# Nanobody substitutions against a transglycosylase SLT domain-containing protein

Target, a transglycosylase SLT domain-containing protein from a Gemmatimonadota bacterium (possibly one domain of it): MWNAGRSRAAAALLCVLAPGALEAQSGKSDEAAFLRAVGEHFATPPGEVMVLSRWDLSTAEIPVVLRLATRAGVPPDVVVAQRRRGASWLEIARTYSVHAGDFHVPINGSAGFLAAVYARFEARVASEWRDVSLSDEELVGLVNVRFLSRSLGVPASSVLSELGGGDVVAAYIRLSGRY

Starting nanobody, numbered sequentially along the chain: QVQLQESGGGLVMTGGSLRLSCAVSGRTLNNYFMAWFRQAPGKEREFVSGMRWDDGITYSADSVKDRFTISRDKTKNTVYLQMNSLKPEDTAVYYCAAFERLPPGGRTLLSFKTYWGQGTQVTVSS

This is the structural model for those sequences.
Amino acid sequence: MWNAGRSRAAAALLCVLAPGALEAQSGKSDEAAFLRAVGEHFATPPGEVMVLSRWDLSTAEIPVVLRLATRAGVPPDVVVAQRRRGASWLEIARTYSVHAGDFHVPINGSAGFLAAVYARFEARVASEWRDVSLSDEELVGLVNVRFLSRSLGVPASSVLSELGGGDVVAAYIRLSGRY
Amino acid sequence: QVQLQESGGGLVMTGGSLRLSCAVSGRTLNNYFMAWFRQAPGKEREFVSGMRWDDGITYSADSVKDRFTISRDKTKNTVYLQMNSLKPEDTAVYYCAAFERLPPGGRTLLSFKTYWGQGTQVTVSS
């Protein structure tokens, strides 16, 4: 069973409802816009991003794959192969000498749904941040906060505000519409 | 067509050593990431160690980092896994894999292709 106990199984996306024919079409258009922004940010061709979206990964996990692959200079499909075995994102990151502190995003204001994460960081000096525990959801959240903030040129606190519902595609659309 | 042939597996006592080999035929390994994975009975296949072929930078799982060393011989188009201080939990079928690192633009959009060997059994006895 592919890591079914992890939060990504609950984030199985995309609504197809009778009045949602327009919403489903809009949702696919919104996802495509999000994935285009991901590809631009990580300098990854649209074809490669589209292939990654066909694995059993949530849309929110694609930036994690690309960040780790880019950091390590390895093909993204190596990272996917590790994830399919059921390794946590933090375990995979450690393979490439990426530690919990490397995911920290400086913020001004509320940490929102990541408040517990920021409390753990604040309980330690920065040199000890490699020892902070991160769940898959927390790591994915931090990666997307940094990605959206940098891609759209908006404050990380604004991204945290919008991402509280856990839908990165919706957050991207709302943030890009405001700015 | 890329073909991968593993060898060097066998039975060894706890604390012993083995060296696995993966000979690659059918093309040069420029722009490849070469890796070893293993699969113990009843478990999923897991990453062990890998190497960027061109510059030799290596990565290893924490569980083996101090005991296993990946290396290569470019003239023989071969990747090695030196396994020292073997433990019973290292018992598994070991697979060599080749992942293409090519830059954007040249890939079919319909599939990834990773090349896998047939595997070689490593058994570590008490």
């Amino acid at each position: 069973m592919w890591n079914a106990g992890r939060s990504r199984a609950a984030a199985a996306l995309l609504c197809v409802l009778a009045p949602g024919a327009l919403e489903a079409q809009s949702g696919k258009s919104d996802e495509a816009a999000f994935l285009r922004a991901v590809g631009e940010h990580f300098a990854t061709p649209p074809g490669e991003v589209m292939v990654l979206s066909r694995w059993d990964l949530s849309t929110a996990e694609i930036p994690v794959v690309l960040r780790l692959a880019t950091r390590a200079g390895v093909p993204p499909d190596v990272v996917v192969a590790q994830r399919r075995r059921g390794a946590s994102w933090l375990e995979i990151a450690r393979t490439y000498s990426v530690h919990a502190g490397d995911f920290h995003v400086p913020i001004n204001g509320s940490a929102g749904f990541l408040a517990a994460v920021y409390a753990r960081f604040e309980a330690r000096v920065a040199s000890e941040w490699r020892d902070v525990s991160l769940s898959d959801e927390e790591l994915v959240g931090l990666v997307n906060v940094r990605f959206l903030s940098r891609s759209l040129g908006v404050p990380a606190s604004s991204v945290l505000s919008e991402l509280g519902g856990g839908d990165v595609v919706a957050a991207y659309i709302r943030l890009s519409g405001r700015y | 067509q890329v073909q991968l042939q593993e060898s060097g597996g066998g039975l060894v006592m706890t604390g012993g050593s083995l060296r696995l080999s993966c000979a690659v035929s059918g093309r040069t390994l420029n722009n490849y990431f070469m890796a070893w994975f293993r699969q113990a009975p009843g478990k999923e296949r897991e990453f062990v160690s890998g190497m960027r072929w061109d510059d030799g930078i290596t990565y290893s799982a924490d569980s083996v980092k101090d005991r296993f060393t990946i290396s290569r011989d470019k003239t023989k188009n071969t990747v090695y896994l030196q396994m020292n201080s073997l433990k019973p939990e290292d018992t598994a079928v070991y697979y060599c894999a080749a992942f293409e690192r090519l830059p954007p633009g040249g890939r079919t959009l319909l599939s990834f292709k990773t090349y896998w060997g047939q595997g070689t059994q490593v058994t570590v006895s008490s």

All structures and outcomes here came from computation, and no affinity was measured.

Round 1. L109V and F112L shortened two CDR3 side chains of the starting design. L109 had only grazed target V51, while F112 lay against target V51, W55 and D77. The predicted effect was a sharp fall in binding. The variant could not be placed reliably on the target and was dropped. Loss of the aromatic ring was a plausible cause, though the substitutions were not separated.

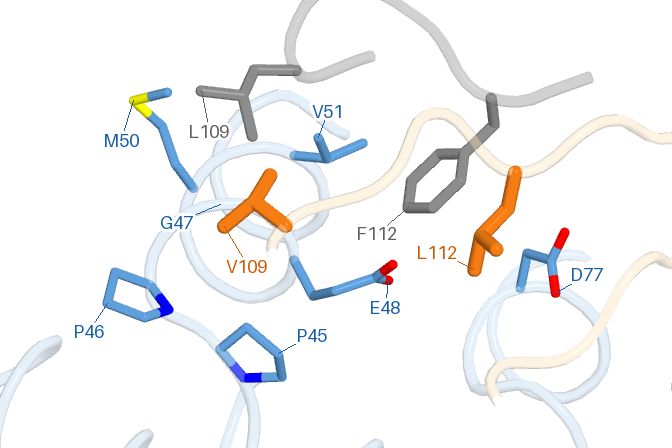
F112L and L109V near target P45, E48, V51 and D77, with old side chains gray, new ones orange and target residues blue. Each close-up shows one of several predicted models, with close polar atoms joined by dashes; the text follows the consensus of the predictions, so the two can differ.

Round 2. R101W and L110G were made in CDR3. R101 had hydrogen-bonded to the backbone of target G73 and rested on G73 and P75, whereas L110 had no lasting contact. With both applied, the hold on the target was expected to weaken, and they were discarded. In a shifted pose, W101 covered target G73, V74 and P75 without the hydrogen bond, and G110 found no steady partner. The lost bond or a more flexible loop may have been responsible.

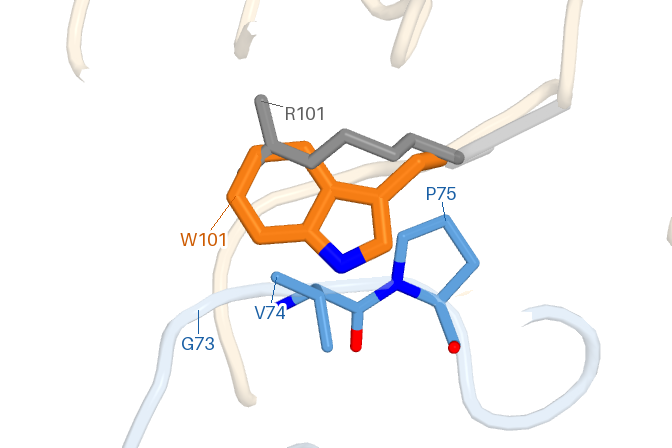
R101W beside target G73, V74 and P75.

Round 3. F99V and F112W changed two CDR3 phenylalanines. F99 had covered target P75, D77, V78 and A81, and F112 had met target V51, W55 and D77. The pair was predicted to be highly detrimental to binding and was not kept. No dependable pose emerged. Valine may have left a gap, or tryptophan may have been too bulky.

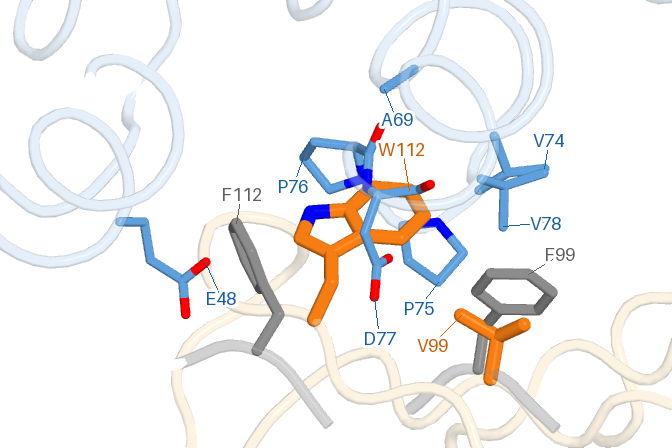
F112W and F99V around target E48 and V74 through V78.

Round 4. R107K and L109D altered CDR3 residues that had only brushed target E48 and V51, respectively. According to the prediction, the binder became much worse at holding the target, so the working design stood. There was no trustworthy pose, which such faint original contacts did little to explain. One possibility was repulsion between the new aspartate and target E48.

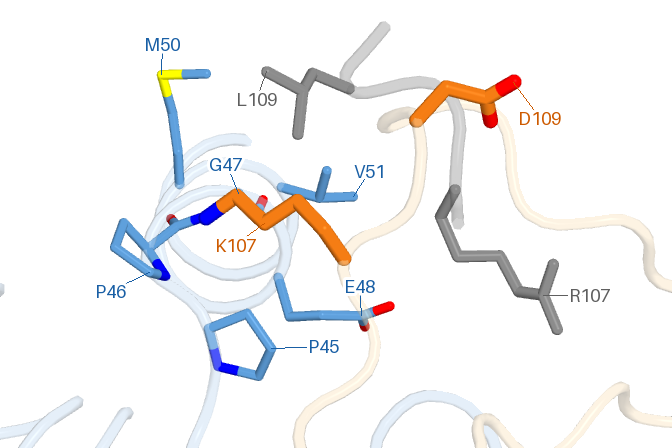
R107K and L109D near target P45, E48 and V51.

Round 5. R52K was made alone in CDR2, where arginine had hydrogen-bonded to the backbone of target A72 and leaned on G73. Predicted binding went up, and the variant became the working design. Lysine kept both interactions, but the pose moved. Binder E44 gained a salt bridge to target R84, binder F47 traded target T95 for V78, and binder L110 reached target P76. Binder Y59 and F99 let go of target A72 and A81, respectively. The smaller charged group probably allowed the whole nanobody to settle more favorably.

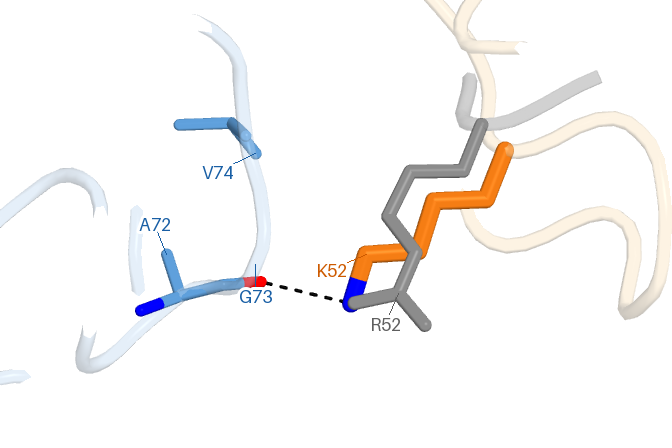
R52K next to target A72, G73 and V74.

Round 6. F33R replaced a CDR1 ring that had sat on target V74, P75 and V78. It was expected to weaken binding severely and was rejected. The complex lost any well-defined arrangement. This single substitution suggested that the nonpolar patch, where a target loop runs into a helix, was a poor place to bury a charge.

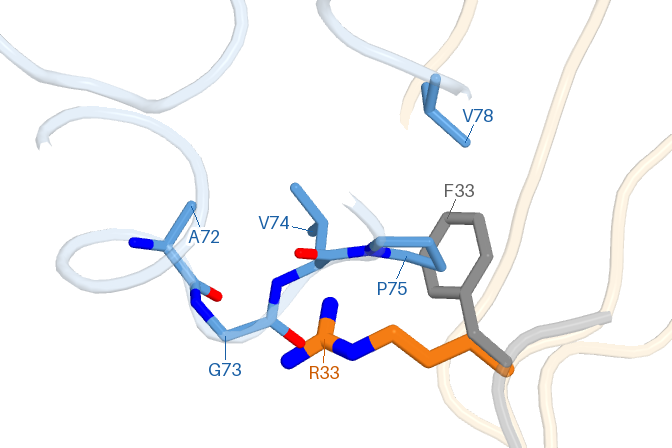
F33R facing target V74, P75 and V78.

Round 7. Y59F in CDR2 and S111A in CDR3 each removed a hydroxyl. Y59 had touched target V74, T95 and Y96, and S111 had touched target P45. Computed binding went down, and neither substitution was retained. F59 kept V74 and Y96 but lost T95, A111 moved to target A43, and binder F99 lost target D77. Neither hydroxyl had shown a hydrogen bond to the target, so the cost may have come from looser packing.

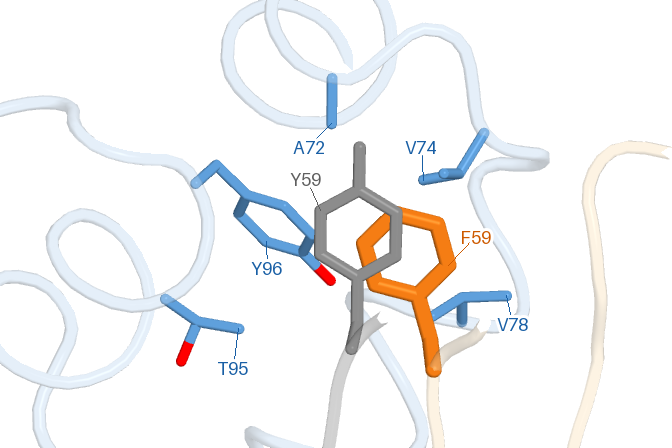
Y59F among target V74, T95 and Y96.

Round 8. F33S shrank the CDR1 residue covering target V74, P75 and V78, while L109F enlarged a CDR3 residue now resting on target A43. Contact with the target was predicted to weaken greatly, and the working design was unchanged. No credible pose was found. Uncovering the nonpolar patch was a likely contributor, in line with round 6, but L109F could also have interfered.

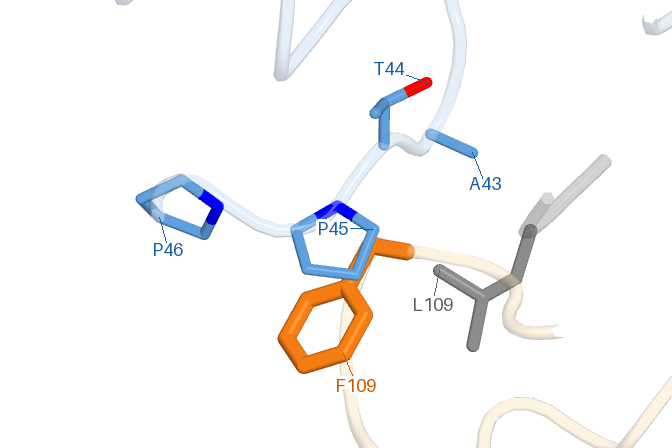
L109F beside target A43, T44, P45 and P46.

Round 9. F99R and F112G removed two CDR3 rings. F99 had lain over target P75, D77 and V78, and F112, in the working design's pose, over target V74, P75 and P76. The combination was predicted to be very harmful to binding and was set aside. Its placement on the target was uncertain. Any attraction between arginine and target D77 apparently could not replace the packing of two rings.

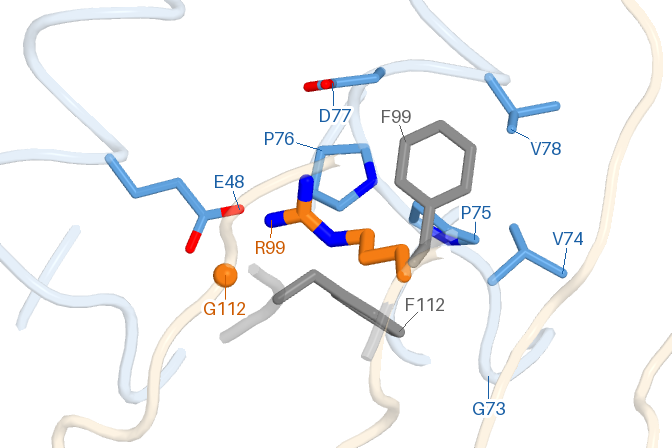
F99R and F112G around target G73 through V78.

Round 10. F99Q alone put a flexible amide in place of the ring on target P75, D77 and V78. The prediction made this binder far worse at holding the target, and it was not carried forward. It had no reliable pose. With nothing else changed, the result implied that position 99 needed a broad, largely nonpolar face against the proline and valine.

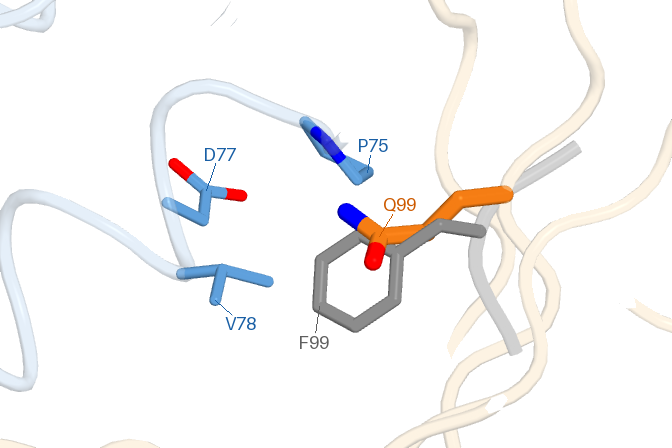
F99Q facing target P75, D77 and V78.

Round 11. K52R restored the original CDR2 arginine, and S111N enlarged a CDR3 serine. K52 had bonded to the backbone of target A72 and touched G73, and S111 had met target P45. Predicted binding fell far below that of the working design, which was kept. No convincing pose remained. The variant differed from the starting design, which did have a pose, only by S111N, so asparagine probably fitted poorly, on top of forfeiting the lysine's benefit.

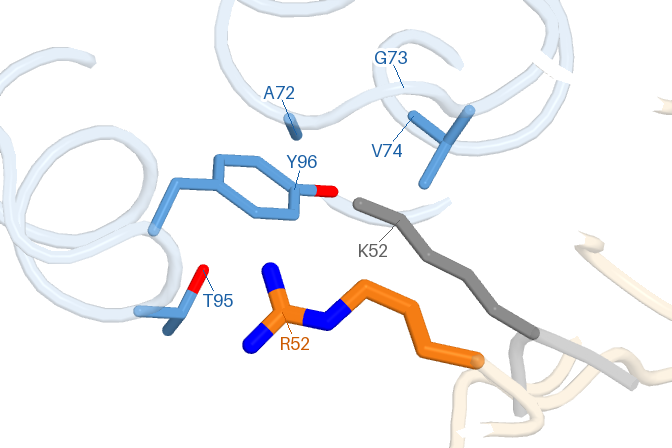
K52R near target A72, G73 and V74.

Round 12. F33M and F99W changed the CDR1 and CDR3 rings that shared target P75 and V78. F33 had also touched target V74, and F99 target D77. The pair was expected to weaken binding drastically and was dropped. The binder could not be positioned with confidence. Both replacements were hydrophobic, suggesting that shape also mattered at one or both positions.

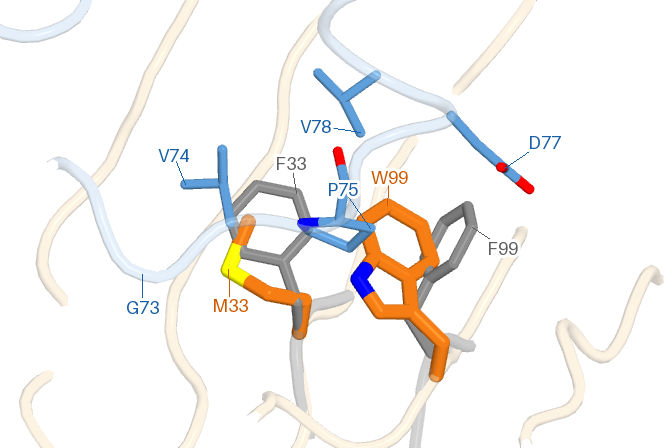
F99W and F33M around target V74, P75, D77 and V78.

Round 13. F99Y and F112Y added a hydroxyl to each of two CDR3 rings. F99 had covered target P75, D77 and V78, and F112 target V74, P75 and P76. Binding was predicted to go up, and both entered the working design. The tyrosines kept those contacts, and binder T108 reached target A43. Preserving the six-membered rings probably explained the tolerance. The gain was less clear, since neither hydroxyl showed a hydrogen bond to the target.

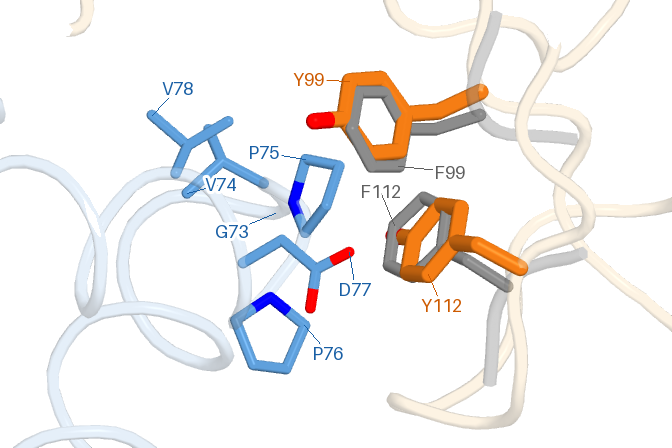
F112Y and F99Y against target V74 through V78.

Round 14. P103S and L110T were made in CDR3. P103 had no persistent target contact, and L110 only skimmed target A43 and E48. The hold on the target was expected to strengthen, and both were adopted. T110 hydrogen-bonded to the backbone of target F42, made a backbone-to-backbone bond with A43 and sat against P76. Binder L109 gained target P45, while binder T108 left A43. The small polar threonine plausibly anchored the loop, although S103, still without a steady contact, may have helped shape it.

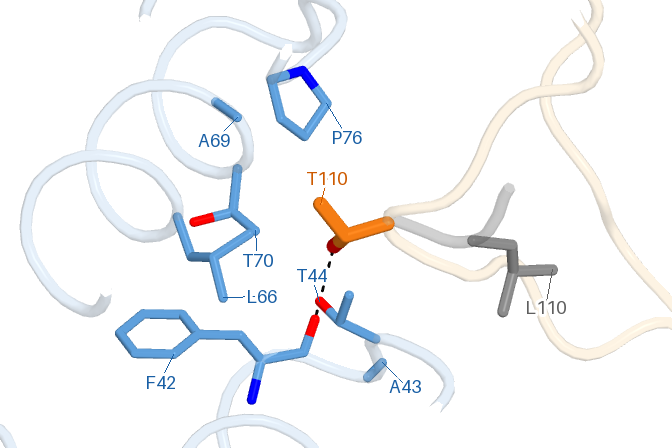
L110T among target F42, A43, T44 and P76.

Round 15. Y99H and S111T changed CDR3 residues that had rested on target P75 and D77, and on target P45, respectively. They were predicted to be strongly detrimental to binding and were not kept. The binder took a different pose, with H99 on target V74 and P75 and T111 lacking any stable contact. The smaller, more polar ring or threonine's branching may have unseated the loop.

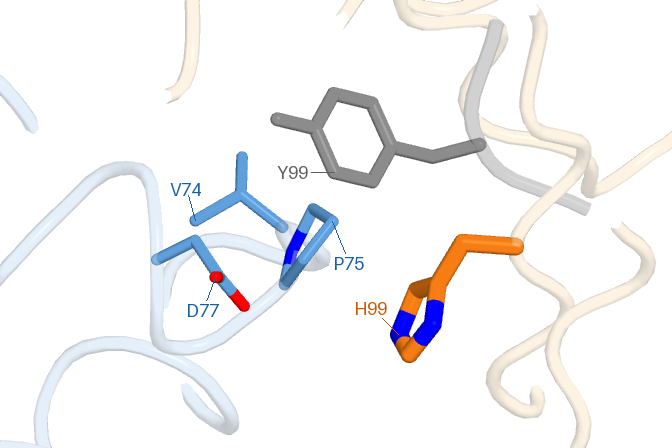
Y99H beside target V74, P75 and D77.

The best design was that of round 14, carrying R52K, F99Y, P103S, L110T and F112Y. Its modelled interface was confident and its predicted binding far better than at the start.

Final sequence: QVQLQESGGGLVMTGGSLRLSCAVSGRTLNNYFMAWFRQAPGKEREFVSGMKWDDGITYSADSVKDRFTISRDKTKNTVYLQMNSLKPEDTAVYYCAAYERLSPGGRTLTSYKTYWGQGTQVTVSS

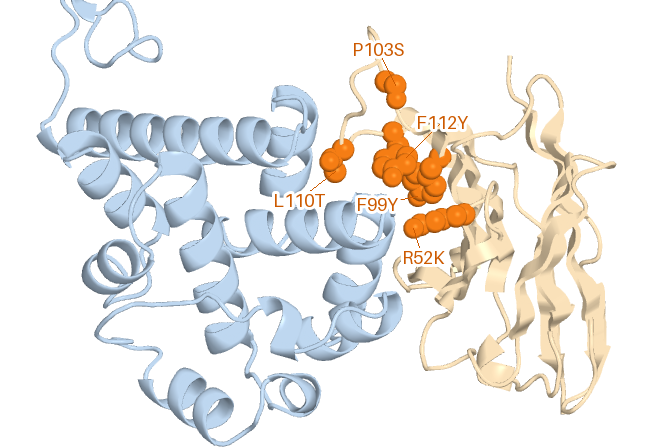
The final complex, with the target pale blue, the binder pale orange and side chains that differ from the start as orange spheres.

The predictions favored aromatic rings at binder positions 33, 99 and 112, gathered around target P75 and its neighbors. Phenylalanine suited 33, and phenylalanine or tyrosine suited 99 and 112, with the tyrosine pair preferred. Around this core, they favored hydrogen bonds to the target backbone, from lysine at 52 to A72 and from threonine at 110 to F42 and A43.

The favored design also kept binder Y59 on target V74, T95 and Y96, and binder L109 and S111 on target P45. Its framework contributed too, with F37 and F47 on target V78 and acidic E44 and E46 paired with target R84 and R85.

The clearest things to avoid for predicted binding were arginine at binder position 33 and glutamine at 99, each tested alone, followed by asparagine at 111. Tryptophan, histidine, charged or non-aromatic replacements within the ring cluster otherwise appeared only in pairs, but every such variant fared far worse.